An exposed leucine, with a histidine and a glutamate nearby, marked a mostly helical site on the target, a DNA-binding NarL/FixJ family response regulator from Acidobacteriota.

Target sequence: MPKRRVLIADDHALVAEGLKSLLQEEYDVVGLSTNGRRLLIDAAVLKPDVIVLDVGMPELNGIDAAVQLCKLLPTAKMVFVTQQIDVQYLRAAFRAGAVGYVAKQSATQELLIAIRRALLGQIYVTPLLKDALPNTSLKELRQPTDVFAKELTPRQREVLQLVAEGKTIKEISAALQISSKTVEFHKNALMNEIGLRTTADLTRYAIARGIALG

Starting minibinder, 74 residues: SNRQVRRFRRLIRARPGEGKRNFPFAMGFYDLIRAGVPEDDIDAVIDRLARMAPGDAEETRRILAAIDELLRRA

Computed backbone of the complex, before any changes:
Amino acid sequence: MPKRRVLIADDHALVAEGLKSLLQEEYDVVGLSTNGRRLLIDAAVLKPDVIVLDVGMPELNGIDAAVQLCKLLPTAKMVFVTQQIDVQYLRAAFRAGAVGYVAKQSATQELLIAIRRALLGQIYVTPLLKDALPNTSLKELRQPTDVFAKELTPRQREVLQLVAEGKTIKEISAALQISSKTVEFHKNALMNEIGLRTTADLTRYAIARGIALG
Amino acid sequence: SNRQVRRFRRLIRARPGEGKRNFPFAMGFYDLIRAGVPEDDIDAVIDRLARMAPGDAEETRRILAAIDELLRRA
Repeated sequence: MPKRRVLIADDHALVAEGLKSLLQEEYDVVGLSTNGRRLLIDAAVLKPDVIVLDVGMPELNGIDAAVQLCKLLPTAKMVFVTQQIDVQYLRAAFRAGAVGYVAKQSATQELLIAIRRALLGQIYVTPLLKDALPNTSLKELRQPTDVFAKELTPRQREVLQLVAEGKTIKEISAALQISSKTVEFHKNALMNEIGLRTTADLTRYAIARGIALG
Repeated sequence: SNRQVRRFRRLIRARPGEGKRNFPFAMGFYDLIRAGVPEDDIDAVIDRLARMAPGDAEETRRILAAIDELLRRA
């Protein structure tokens, strides 16, 4: 029986390599993606059975990447492995279509189990967060969350993240493959929606909502 | 440093089948870099790992403990 195919996404090469080393006896690790934008490209080409991804990544965070991956590869199972041990981020991940949420610090103990459960159509939640939740039903895991600013469109969040990362309009235009005029439209719309204007305020907002890394 | 990361990756890749040991080393090394531990102390950990015999569970435990001590002091 051929091994199931796993794509790993983490912006730290060492962590990605360690995850590969952990998984490669049981799974075919078909790729390592170093940011969320690259993850979308690699997933479309490799068509993995399971995607193991971090929440915090440059270019496109893991939550917003997962939203797009659900549309791109609806049968792929998404398992988060992250240092964000927080119920609000867990809820954002499950609302984005994740089936597993694993703590990086305990991935040696948790990750293989989480992937096996994902492939069986089951969910996995790190024990580190179980006491912070009333239960681990899917209904509870998908409750509304204060992070990732649902009042913004996905494209507005992509633009906001890139602004918070110090990208110019021209760089955002190139990264998203849309015109500079369209970037400015989205930027103006998001600023109007949240009532903030300066790069400093937008950056703080993006970090506070988990859209960008601090 | 990129040099330290490249050296560590080579050591991990030389140990197929040791993923349950390799991942804690990878996370420990990542944590040392993030914590700003002096490069000489990080190099000492890498050198010690490079000399470790494959499957040496006692030295594995000692290296992980040394990493934890460095992180506690940072």

Every structure and outcome here was a computed view of the interface, not a laboratory measurement. Each mutation was made in the binder and judged against the working design, the best one up to that point.

## Variant 1: A26P

Ala26, in the binder's second helix, grazed target Leu14 and Gly18. Adding A26P was predicted to make binding far weaker. No reliable bound structure emerged, probably because proline, lacking a backbone amide hydrogen, disturbed a helix that alanine suited.

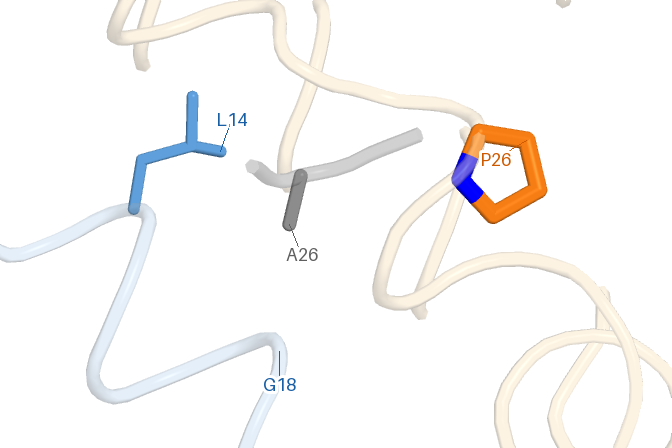
A26P laid onto the earlier design's pose, with the old side chain gray, the new one orange, and target Leu14 and Gly18 blue. Here and below, any dashes link polar atoms that lie close in one sampled model; a bond that most other predictions lack is treated as absent in the text.

## Variant 2: E18R

Glu18, in a binder loop, made marginal contact with target Ser21. E18R was computed to be unfavorable for binding. Arginine touched Ser21 just as lightly, so the contacts did not explain the cost of reversing the charge.

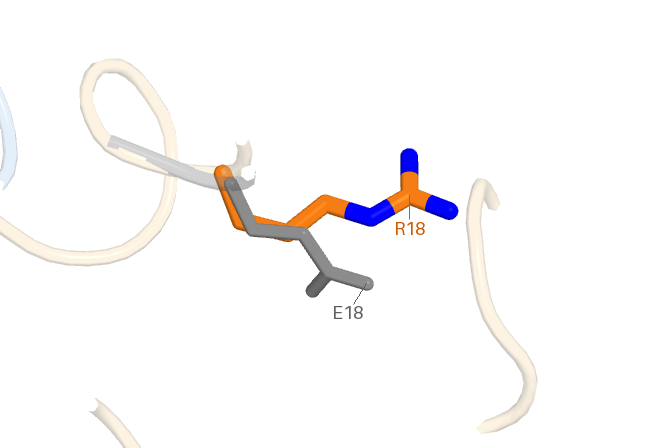
E18R, with no target residue near enough to be drawn.

## Variant 3: Y30H

Tyr30, in the second helix, hydrogen-bonded to target His12 and lay against His12 and Val15. Once Y30H was made, the binder was expected to bind better, and the mutation was kept.

Histidine lost the hydrogen bond but contacted target His12, Leu14 and Val15, while binder Phe29 came away from Leu14. The smaller ring may have fitted this patch more comfortably.

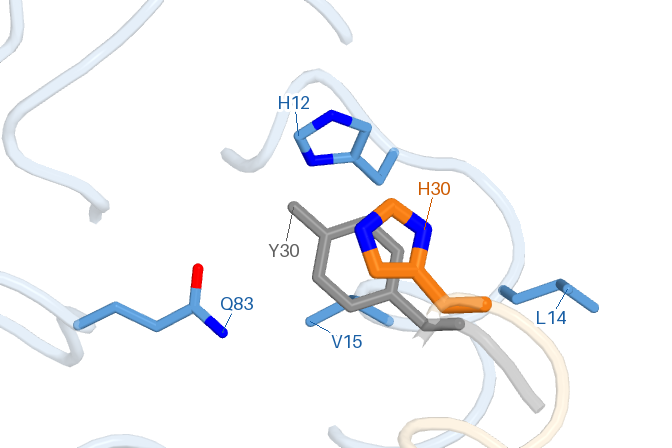
Y30H with target His12, Leu14, Val15 and Gln83.

## Variant 4: I12L

Ile12, in the first helix, rested against target Glu17. With I12L in place, predicted binding was about the same as for the working design. Leucine kept that contact and binder Arg13 gained one with Glu17. The two isomers seemed interchangeable here, and Ile12 stayed.

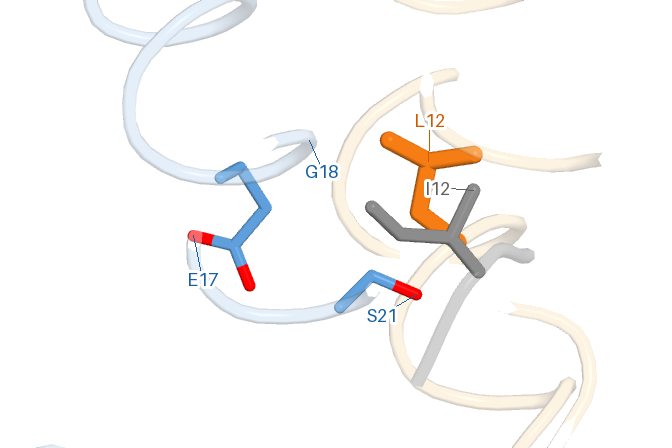
I12L with target Glu17, Gly18 and Ser21.

## Variant 5: A26G

A26G removed the methyl group that lay at the edge of target Leu14 and Gly18. The mutation severely compromised predicted affinity. The binder could not be placed with confidence. Glycine may have loosened the helix, suggesting that small size alone was insufficient here.

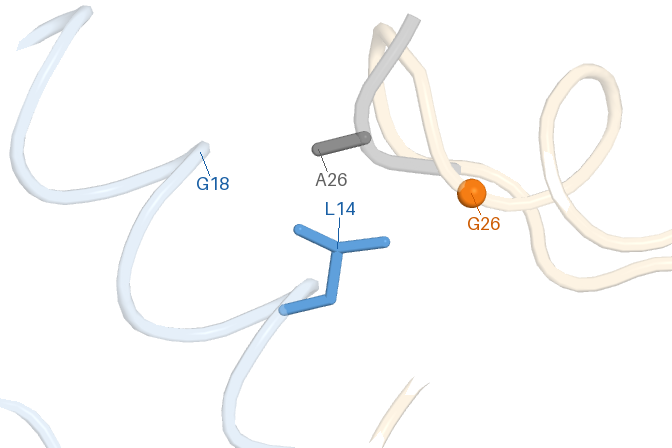
A26G with target Leu14 and Gly18.

## Variant 6: M27R

Met27, in the second helix, packed against target Val15 and Lys104. The prediction for M27R was a large impairment. Arginine lost Val15 and only brushed target Lys104 and Gln105. It probably gave up hydrophobic packing while bringing a positive charge near the lysine.

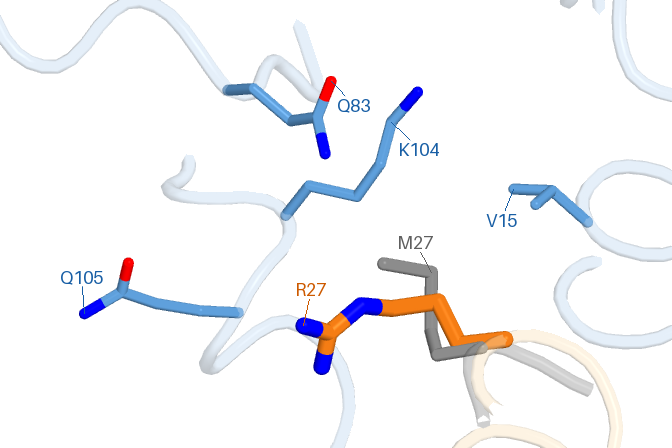
M27R with target Val15, Gln83, Lys104 and Gln105.

## Variant 7: G19Y

Gly19, at the start of the second helix, lightly touched target Ser21 and Leu22. Adding G19Y was expected to weaken binding greatly. No dependable complex was obtained, perhaps because an aromatic ring was hard to accommodate where there had been no side chain.

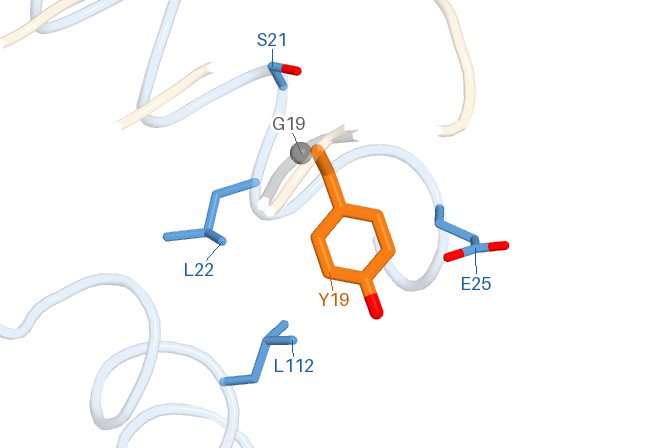
G19Y with target Ser21, Leu22, Glu25 and Leu112.

## Variant 8: R9I

Arg9, in the first helix, lay against target Glu17 and formed a salt bridge with it. R9I was predicted to be highly favorable for binding, and it joined Y30H in the working design.

Isoleucine kept the packing without the salt bridge. Exposed ion pairs often contribute little because water competes for them, and a compact nonpolar side chain may have covered the glutamate's methylene groups at a lower entropic cost.

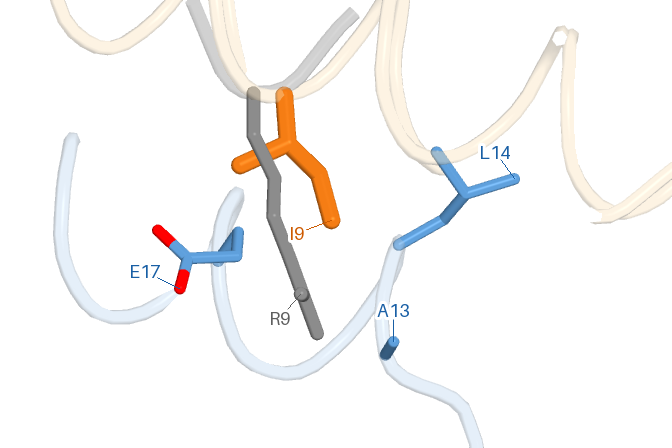
R9I with target Ala13, Leu14 and Glu17.

## Variant 9: P24L

Pro24, in the second helix, scarcely reached target Thr108. After P24L, the binder was expected to bind about equally well. Leucine packed against Thr108, and binder Asn22 and Phe23 gained packing with target Ser21 and Leu22, respectively. The added contacts brought no evident benefit, and Pro24 stayed.

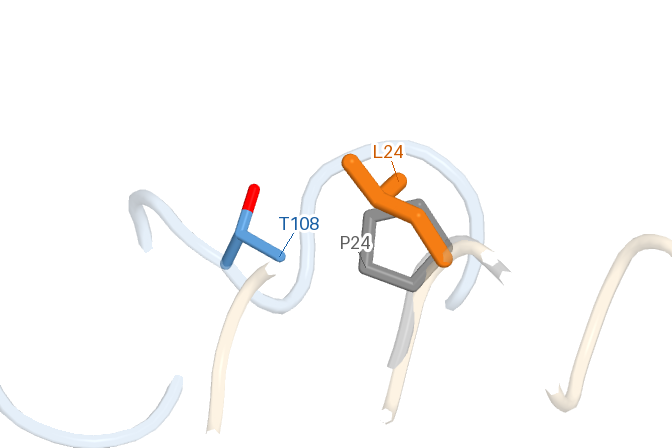
P24L with target Thr108.

## Variant 10: R34P

Arg34, late in the second helix, skimmed target Gln83. With R34P in place, modelled binding was far weaker than for the working design. The binder's placement became uncertain. With so little contact to lose, disruption of the helix by proline was the likelier cause.

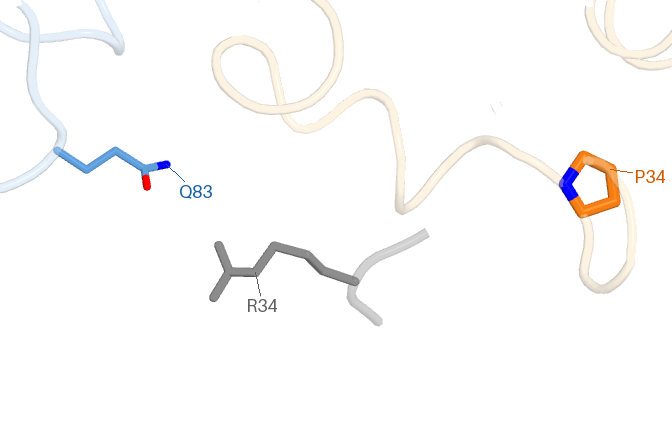
R34P laid onto the earlier design's pose, with target Gln83.

## Variant 11: G19F

G19F replaced the glycine that just reached target Ser21 and Leu22. The mutation sharply reduced computed affinity. Phenylalanine lay against target Ser21, Gln24 and Glu25, polar company for a nonpolar ring. Together with the tyrosine result, this suggested that aromatic bulk was poorly tolerated, with or without a hydroxyl.

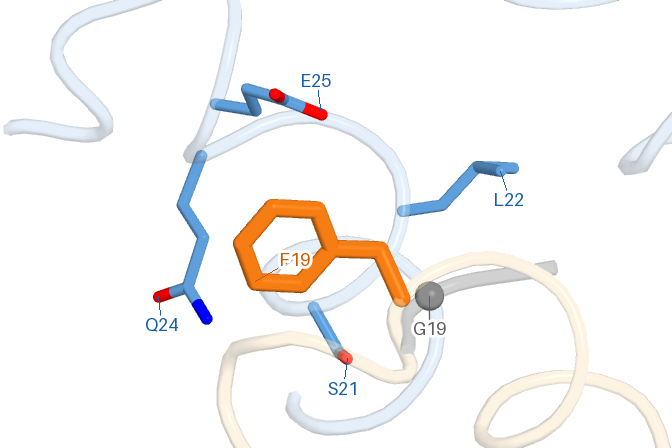
G19F with target Ser21, Leu22, Gln24 and Glu25.

## Variant 12: N22D

Asn22, in the second helix, hydrogen-bonded to target Ser21. N22D came out as a probable impairment of predicted binding. Aspartate kept the bond, so the contacts alone gave no explanation. Its negative charge may have been unwelcome beside a target helix carrying Glu17 and Glu25.

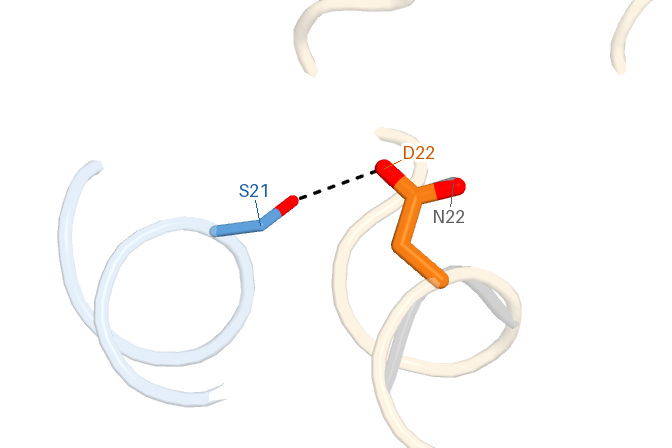
N22D with target Ser21.

## Variant 13: A26T

A26T put a branched side chain where alanine had grazed target Leu14 and Gly18. Adding it was predicted to make binding much weaker.

Threonine packed against Leu14, but binder Ile12 lost its contact with target Glu17, Asn22 its hydrogen bond to target Ser21, and Met27 its contact with target Val15. The extra bulk may have shifted the binder. All three replacements pointed to a need for a residue both small and helix-favoring.

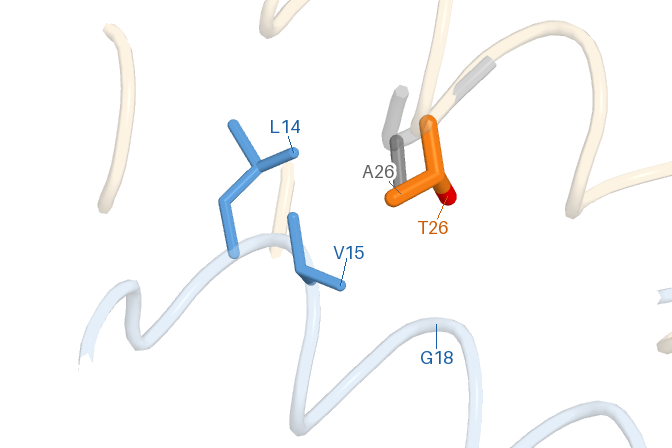
A26T with target Leu14, Val15 and Gly18.

## Variant 14: F29W

In the working design, Phe29 of the second helix again leaned on target Leu14. F29W was computed to be highly unfavorable for binding. No convincing bound arrangement remained, possibly because the larger indole ring did not fit beside that leucine.

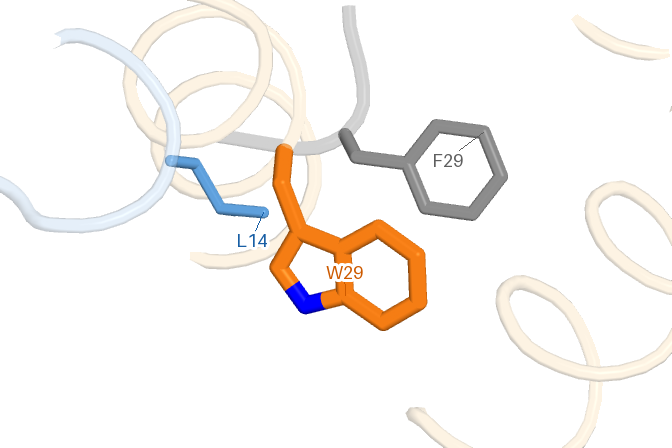
F29W laid onto the earlier design's pose, with target Leu14.

## Variant 15: V5F

Val5, in the first helix, sat against target Leu14. Once V5F was made, the binder was expected to bind worse. Phenylalanine reached both Ala13 and Leu14 of the target, so lost contact was not the explanation; crowding was one possibility.

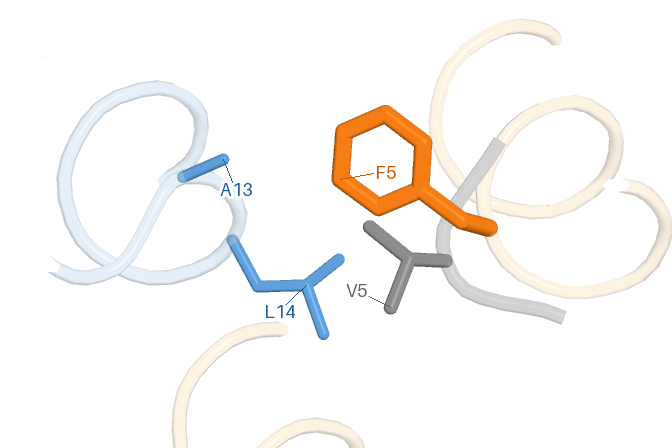
V5F with target Ala13 and Leu14.

## Variant 16: F8V

Phe8, in the first helix, also contacted target Leu14. With F8V in place, predicted binding was stronger than for the working design, and the mutation was kept.

Valine still touched Leu14. Binder Ala26 gained packing with target Leu14 and binder Arg13 with target Glu17, while binder Val5 and Ile12 lost their respective contacts with those residues. The smaller side chain may have let both helices settle differently around the leucine.

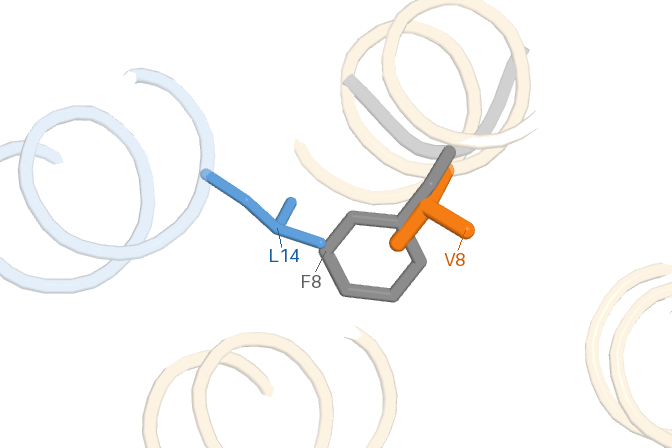
F8V with target Leu14.

## What the target wanted

The best design combined Y30H+R9I+F8V. It was predicted to bind far better than the start, with a confidently modelled interface.

Final sequence: SNRQVRRVIRLIRARPGEGKRNFPFAMGFHDLIRAGVPEDDIDAVIDRLARMAPGDAEETRRILAAIDELLRRA

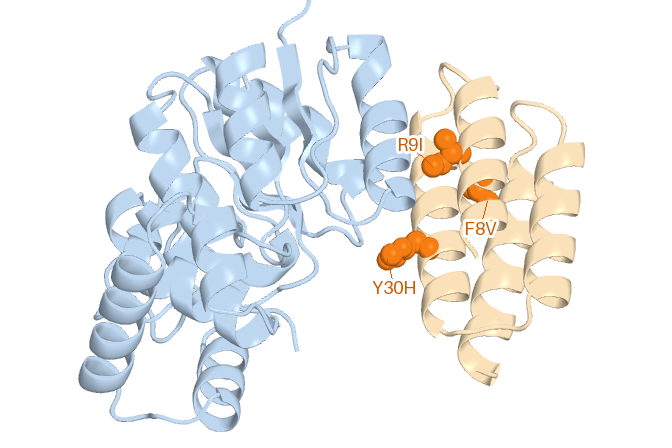
The whole final complex, with the target pale blue, the binder pale orange, and the side chains changed by Y30H+R9I+F8V as orange spheres.

The predictions favored compact nonpolar side chains around target Leu14, supplied by binder Val8, Ile9 and Ala26, and histidine over tyrosine at binder position 30, against target His12 and Val15. At target Glu17, they favored packing from Ile9, with binder Arg13 providing the salt bridge.

Along the second helix, they preferred neutral Asn22 for the hydrogen bond to target Ser21, and hydrophobic Met27 against target Val15 and Lys104. Binder Phe23 covered target Gly18, Leu19 and Ala107, and binder Lys20 met target Thr108, although neither was varied.

In the binder, the predictions disfavored proline at 26 or 34, glycine or threonine at 26, aromatic rings at 5 or 19, tryptophan at 29, arginine at 18 or 27, and aspartate at 22. Overall, they favored intact helices and side chains sized to the available space over simply adding contacts.